Student: The target is a DUF3006 domain-containing protein from the Parcubacteria group, and the nanobody covers a face built mostly of strands, with loops at its edge.
Target sequence: MMYKKAVLDRFEEPYAILCFEDGQTMRIHRDDLPPGTDAGMAFAIRITREEDTEKSNQELAEALLHEIFNKNDTVS
Starting nanobody: QVQLVESGGGLVRTGGSLRLSCAASGSFSDRGIMKWYRQAPGLQREWIATIMSRGRVMYASSVEGRFTGSRENEETVYLYLNNLEPEDTAVYYCEVEVGRRFRSYWGQGTQVTVSS

Structure prediction before any mutation:
């Protein structure tokens, strides 16, 4: 599974500021983050070519569920 | 305008310790992200640590466990360098990221030299 972990540092409206484990920093519009997001929360981020989106969305959903719940729940 | 001043560098023997400081001039309305980098002669600048605005610190794997970052206040952070090795010889820089426009400012650097 190829994704990068990030932690939300703070909001600077309309953006959230994310810090990555390699020293990179990124701005993302707060509306692009899940509802209920707050500072200190961790995220998994994967970049996928648009042409692969159908399979990547399924794979991403499975990876995120595994990461969040620390279980091998099958999304079927 | 924001100015950064690093200090605390010097000559130290292998196994020694130093505390580096980075002080940002001016008053910030919000705490910003402050980062430590280093650059050894002939090499590219290397990210060392990120001190997040709320005090969490993220480290490069090359220094994790030996270096410790901390934030004193909105304007000042430290980097404690422990168990220094000759390979840690470099100019150490801080960078601050502040404001709505995500502005980065860099200091002049402080030299750390670790002798055998």
């Amino acid at each position: 599974m190829m994704y990068k972990k990030a932690v939300l540092d703070r909001f600077e409206e309309p953006y959230a500021i994310l810090c990555f484990e390699d020293g990179q920093t990124m701005r993302i519009h707060r509306d692009d983050l899940p509802p209920g997001t707050d500072a200190g929360m961790a995220f998994a981020i994967r970049i996928t070519r648009e042409e692969d989106t159908e399979k990547s969305n399924q794979e991403l959903a499975e990876a995120l569920l595994h990461e969040i719940f620390n279980k091998n729940d099958t999304v079927s | 305008q924001v100015q950064l001043v690093e200090s605390g560098g010097g000559l130290v023997r292998t196994g020694g310790s130093l505390r580096l400081s980075c002080a940002a001039s001016g008053s910030f309305s919000d705490r910003g992200i402050m980062k430590w980098y280093r650059q050894a002669p002939g090499l590219q600048r290397e990210w060392i640590a990120t001190i997040m605005s709320r005090g969490r610190v993220m480290y490069a794997s090359s220094v994790e466990g030996r270096f410790t970052g901390s934030r004193e206040n909105e304007e000042t952070v430290y980097l404690y360098l422990n168990n220094l090795e000759p390979e840690d010889t470099a100019v150490y820089y801080c960078e601050v990221e502040v404001g709505r426009r995500f502005r980065s400012y860099w200091g002049q650097g402080t030299q750390v030299t670790v002798s055998s």
Which residues form that face, and how does the binder meet them?

Tutor: The target's strands supply greasy V7, I17, C19 and F20, polar T25, and charged D9, R10, E12 and R27. Its loops add E13, P14, E21, D22 and A39. On the binder, numbered sequentially along the chain, M52 and M58 in CDR2 lie against the greasy part, S53 hydrogen-bonds to D9, and K35 in CDR1 bonds to T25 and the backbone of G23. In CDR3, E97 bonds to T25 and F102 packs against T25 and R27. Framework W47 covers E21, D22 and G23. Structures and outcomes here are all computed, not measured: each call on binding reflects how a structure prediction model rated the interface.

Student: Take S53->P in CDR2. Is that variant worth synthesizing if my goal is tighter binding?

Tutor: No, it is predicted to bind far worse, so the start remains the running best. S53 makes two hydrogen bonds to the target's D9, one from its backbone and one from its side chain. Proline has no hydroxyl to replace the side-chain bond, which probably contributes to the loss. The model offers no reliable placement for P53, so its new contacts can't be read.

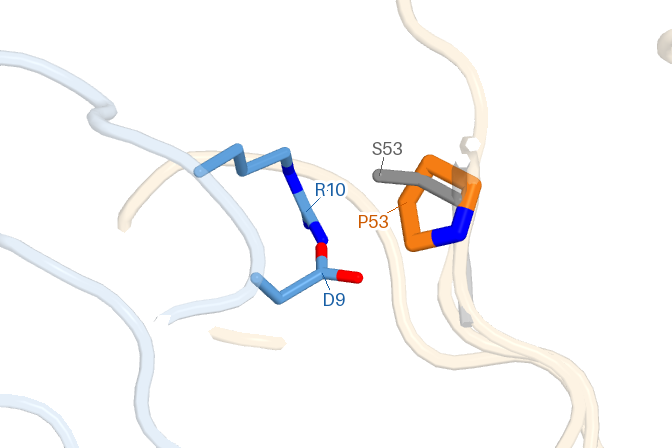
S53->P near target residues D9 and R10, with the old side chain in gray, the new one in orange and the target's residues in blue. Each close-up shows one of several predicted models, with close polar atoms joined by dashes; the text goes by what most predictions agree on, which may be fewer bonds.

Student: Now two substitutions together, I33->D in CDR1 and R100->T in CDR3. In which direction do they push binding?

Tutor: Downward, and by a large predicted margin; neither is kept. I33 packs against the target's D9 and C19, while R100 only grazes R27. An aspartate at 33 would bring negative charge towards D9, a likely problem. Still, the pair was tested together and the variant's pose is unreliable, so the blame can't be divided.

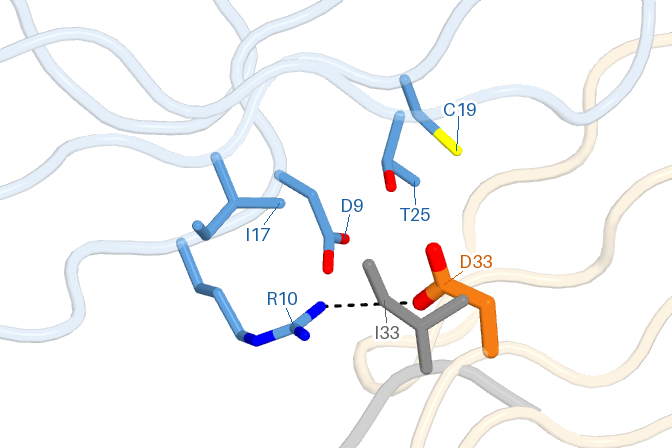
I33->D, shown with target residues D9, R10, I17, C19 and T25.

Student: Next is G32->Q, also in CDR1. Verdict?

Tutor: Beneficial, by prediction, and Q32 joins the running best. G32 has no side chain and makes only slight contact with the target's R10. Q32 hydrogen-bonds to R10, and the backbone of R100 gains a bond to R27. Since this is a lone substitution, the gain belongs to it; a polar side chain that can reach R10 is the probable reason.

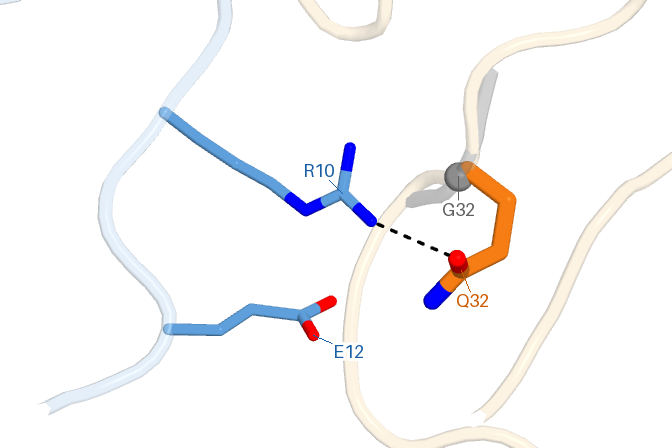
G32->Q beside target residues R10 and E12.

Student: With Q32 in place, is M52->L in CDR2 worth synthesizing for tighter binding?

Tutor: Probably not; it is predicted to bind worse, and M52 stays. The methionine lies against V7, D9 and C19 of the target. Leucine is also hydrophobic, so polarity doesn't explain the drop, and without a dependable pose for L52 the contacts don't either.

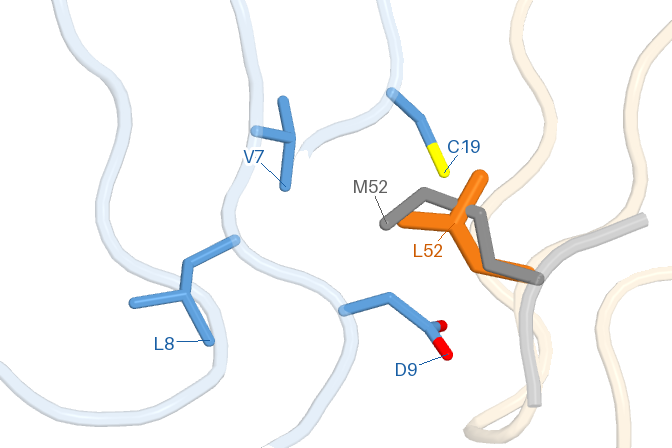
M52->L, shown with target residues V7, L8, D9 and C19.

Student: In which direction does the pair R54->A in CDR2 and R100->K in CDR3 push binding?

Tutor: Nowhere, according to the prediction; binding stays about level, and the running best keeps both arginines. R54 packs on the target's A39, whereas A54 only brushes D9. K100 keeps the backbone hydrogen bond to R27, and the binder's R56 gains a bond to the backbone of G40. Lysine also preserves the positive charge at 100, which may help explain why little changes.

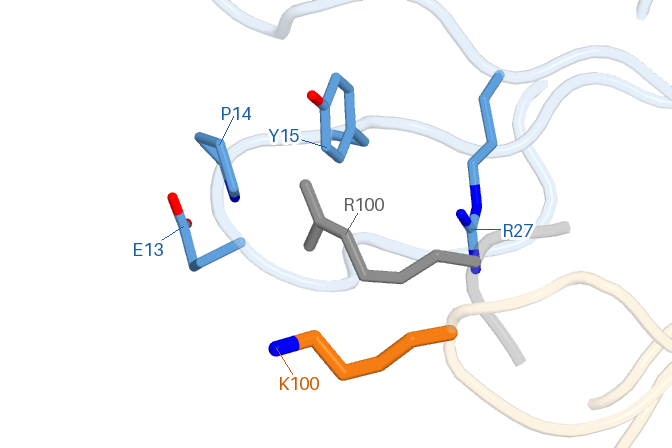
R100->K, shown with target residues E13, P14, Y15 and R27.

Student: Back to position 52, this time M52->Y. Verdict?

Tutor: Detrimental, with a large predicted loss; M52 stays again. The methionine's contacts are with V7, D9 and C19 of the target. Tyrosine is bulkier and aromatic, and probably fits poorly where a flexible methionine does well. That is an inference from size, because the model can't settle on a pose for Y52.

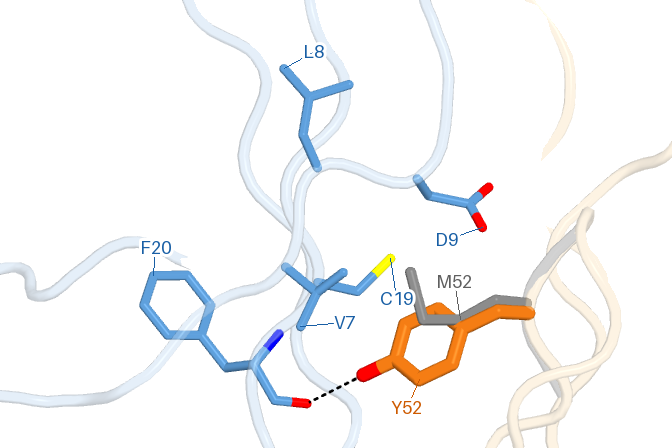
M52->Y, shown with target residues V7, L8, D9, C19 and F20.

Student: Here is a triple: R54->L and R56->E in CDR2, with F102->L in CDR3. Is it worth synthesizing if I want tighter binding?

Tutor: Yes, likely worth it: the prediction is better binding, and all three enter the running best. R54 packs on the target's A39, while L54 only skims D9 and A39. R56 sits near K5, a like charge, and E56 removes that clash. F102 covers T25, M26 and R27; L102 instead reaches I17 and T25. Elsewhere, M58 gains V7, R100 packs on E12, and the backbone of G99 trades a bond to R27 for one to R10. The three arrive together, so none can claim the gain.

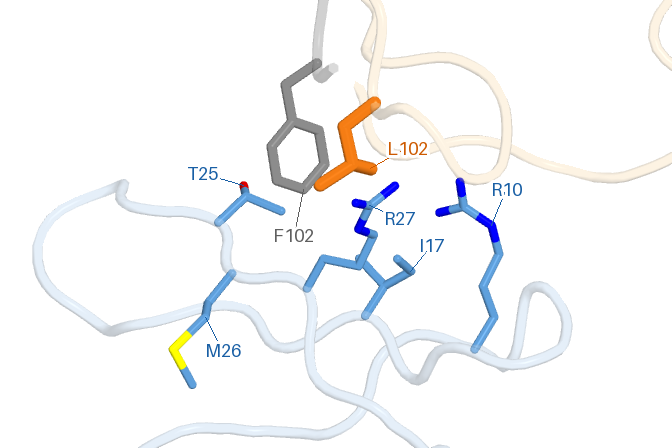
F102->L, shown with target residues R10, I17, T25, M26 and R27.

Student: From that new running best, in which direction does L102->R push binding?

Tutor: Downward, with a large predicted loss, so L102 stays. Leucine packs on the target's I17 and T25. R102 keeps I17 and gains a salt bridge with E12, but it also sits near R10, another positive charge. K35 loses its bond to T25, G99 its backbone bond to R10, and R100 its packing on E12. The added charge probably costs more than the salt bridge returns.

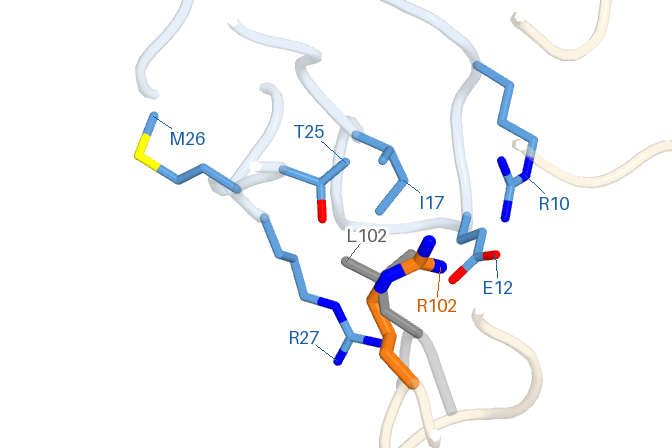
L102->R, shown with target residues R10, E12, I17, T25, M26 and R27.

Student: Verdict on K35->L in CDR1?

Tutor: Detrimental, by prediction, so K35 is retained. Its side chain hydrogen-bonds to T25 and to the backbone of G23 on the target. Leucine's side chain can't hydrogen-bond, which likely explains the drop: L35 makes only faint contact with G23. E97 now packs on T25, but L102 no longer does.

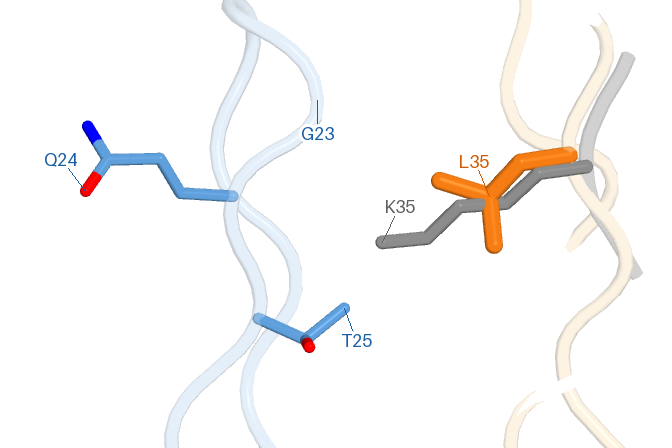
K35->L, shown with target residues G23, Q24 and T25.

Student: Consider I33->A in CDR1 with R101->N in CDR3. Is this variant worth synthesizing for tighter binding?

Tutor: Yes, likely; it is predicted to bind better, and both substitutions are carried forward. I33 packs on the target's D9 and C19, while the smaller A33 only lightly touches D9, R10 and C19. R101 barely meets R27, another positive residue; neutral N101 hydrogen-bonds to it. Q32 also packs on R10, and a backbone bond to R10 passes from G99 to E97. The new R27 bond is a plausible contributor, but the pair isn't separated.

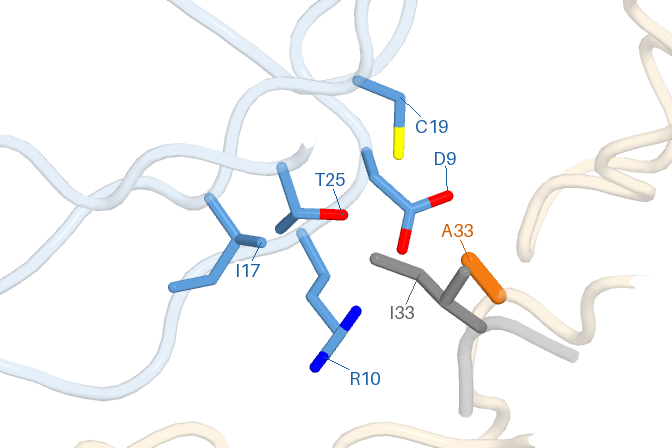
I33->A, shown with target residues D9, R10, I17, C19 and T25.

Student: In which direction does L102->K push binding?

Tutor: Downward again, and the predicted loss is large; L102 stays. The leucine packs on I17 and T25 of the target. Lysine puts a positive charge in a neighborhood that includes R10 and R27, so repulsion is a reasonable suspicion. No trustworthy pose is available to confirm it.

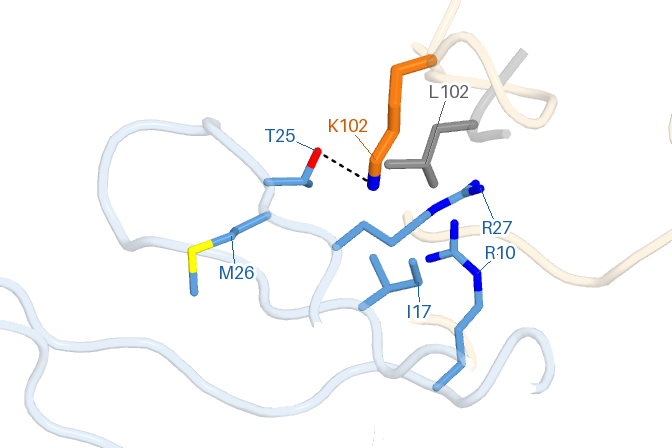
L102->K, shown with target residues R10, I17, T25, M26 and R27.

Student: Verdict on M58->D in CDR2?

Tutor: Detrimental, with a large predicted drop, so M58 stays. The methionine spans V7, C19, F20 and E21 of the target. D58 keeps only E21, whose negative charge matches its own. Losing greasy contact while placing like charges together probably accounts for the result. M52 also loses D9, though R100 picks up E13.

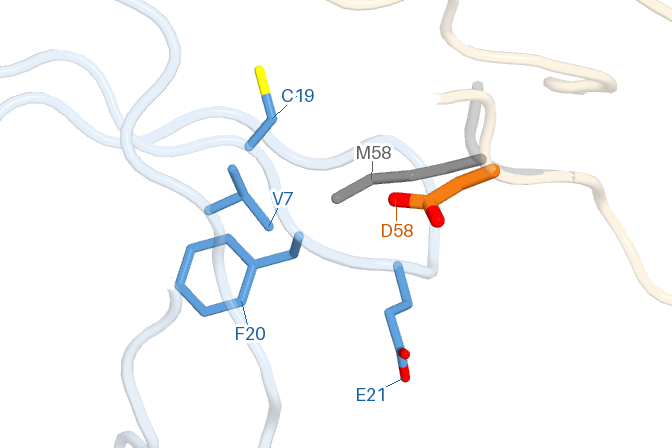
M58->D, shown with target residues V7, C19, F20 and E21.

Student: Is S53->D worth synthesizing if my goal is tighter binding?

Tutor: No, it is predicted to bind far worse, and S53 stays. The backbone hydrogen bond to the target's D9 survives, but the side-chain bond is gone. D53 is negative, as is D9, so repulsion is the likely cause. A new backbone bond from A33 to D9 and a salt bridge between E56 and the target's K5 don't rescue it.

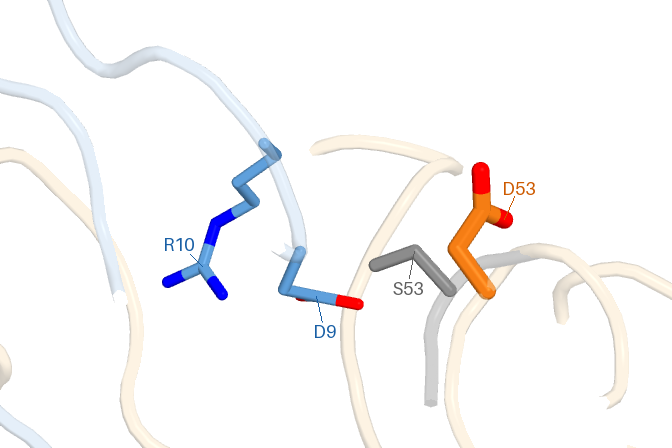
S53->D beside target residues D9 and R10.

Student: In which direction does M58->L push binding?

Tutor: Neither way; the predicted change is negligible, and the running best keeps M58. L58 packs on the target's C19 but gives up V7, F20 and E21, while E56 gains packing on V7. Leucine remains hydrophobic, which may be why the loss of contacts costs so little.

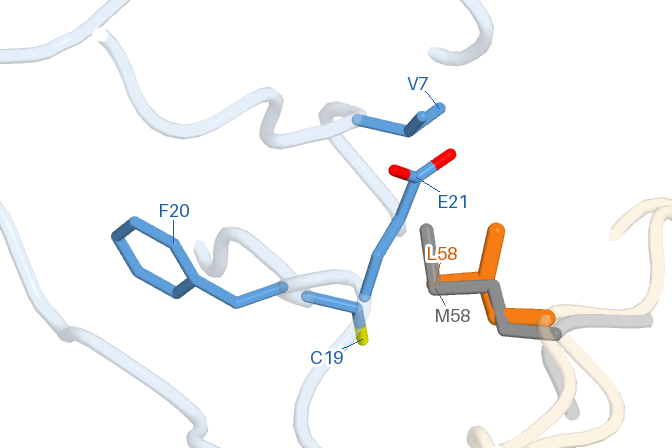
M58->L, shown with target residues V7, C19, F20 and E21.

Student: M52->L again, now on the updated running best. Verdict?

Tutor: Neutral this time, by prediction, and M52 is kept. L52 holds the same target residues as methionine, V7, D9 and C19, and A33 gains a backbone bond to D9. The same substitution looked worse in the earlier background. The binder has changed at several positions since, and nothing isolates which change matters.

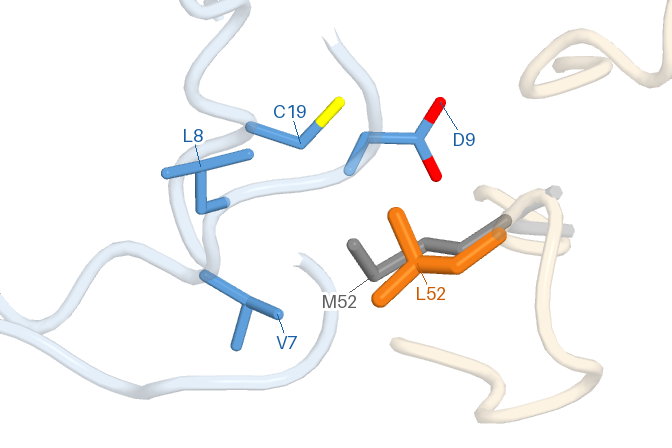
M52->L in the updated background, shown with target residues V7, L8, D9 and C19.

Student: Is A33->T worth synthesizing for tighter binding?

Tutor: No, it probably binds worse, by prediction, so A33 stays. That is surprising from the contacts: T33 hydrogen-bonds to D9 and R10 of the target, where alanine barely meets them, and S53's side chain gains a bond to D9's backbone. Q32 does lose its packing on R10, but the contacts don't clearly explain the drop.

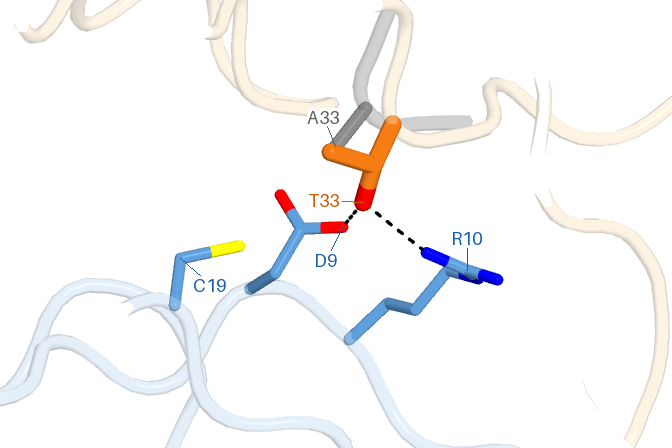
A33->T, shown with target residues D9, R10 and C19.

Student: In which direction do S53->G, L54->F and L102->E, made together, push binding?

Tutor: Sharply downward, by prediction, and none is kept. S53 bonds to the target's D9, L54 packs on A39, and L102 covers I17 and T25. Glycine has no side chain to bond with D9, and glutamate puts charge where leucine makes greasy contact; either could hurt. The variant has no reliable pose, and the three can't be told apart.

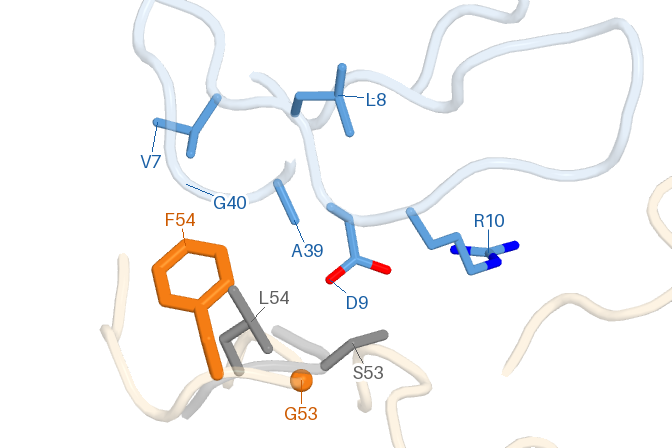
S53->G and L54->F, shown with target residues V7, L8, D9, R10, A39 and G40.

Student: And T50->Y in CDR2 with G99->I and R100->E in CDR3: verdict?

Tutor: Detrimental, with a large predicted loss; the running best stands. T50 lightly touches C19 and G23 of the target, and G99 lightly touches E12. R100 does much more: it packs on E12 and Y15, and bonds to E13's backbone and, through its own backbone, to R27. E100 would face E12 and E13 with like charge, a likely penalty. The two bulkier side chains may also hurt, and without a usable pose their shares stay unknown.

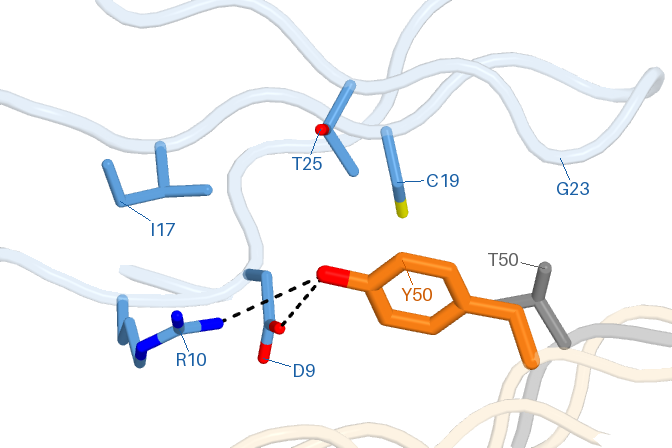
T50->Y, shown with target residues D9, R10, I17, C19, G23 and T25.

Student: So which design finishes as the overall best?

Tutor: The one carrying G32->Q, I33->A, R54->L, R56->E, R101->N and F102->L. It is predicted to bind far better than the start, though the model is only moderately confident in its interface.
Final nanobody: QVQLVESGGGLVRTGGSLRLSCAASGSFSDRQAMKWYRQAPGLQREWIATIMSLGEVMYASSVEGRFTGSRENEETVYLYLNNLEPEDTAVYYCEVEVGRNLRSYWGQGTQVTVSS

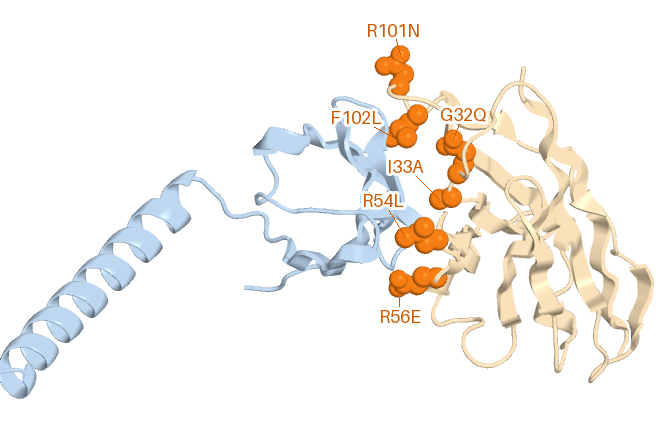
The whole final complex, with the target in pale blue, the binder in pale orange and the side chains that differ from the start as orange spheres.

Student: What does this target want from a binder, then?

Tutor: The predictions favor uncharged, hydrophobic side chains at 52, 58 and 102, against V7, C19, F20, I17 and T25. Methionine serves at 52 and 58; leucine is tolerated at 58, and at 52 only in the later background. Avoid tyrosine at 52, aspartate at 58, and lysine or arginine at 102; glutamate there failed only in company.

Keep serine at 53 for D9: proline and aspartate each fail alone, and glycine fails within a triple. Keep K35, whose side chain bonds to T25 and G23. At 32, glutamine suits R10. At 33, small alanine is favored over threonine, though its arrival coincided with N101, which bonds to R27. At 100, a positive side chain looks safest near E12 and E13, since lysine held level while threonine and glutamate appeared only in failing combinations. L54 and E56 came in with L102, so their separate worth is open. Above all, match charge to the neighbor: negative side chains look risky near D9 and E21, and positive ones near R10.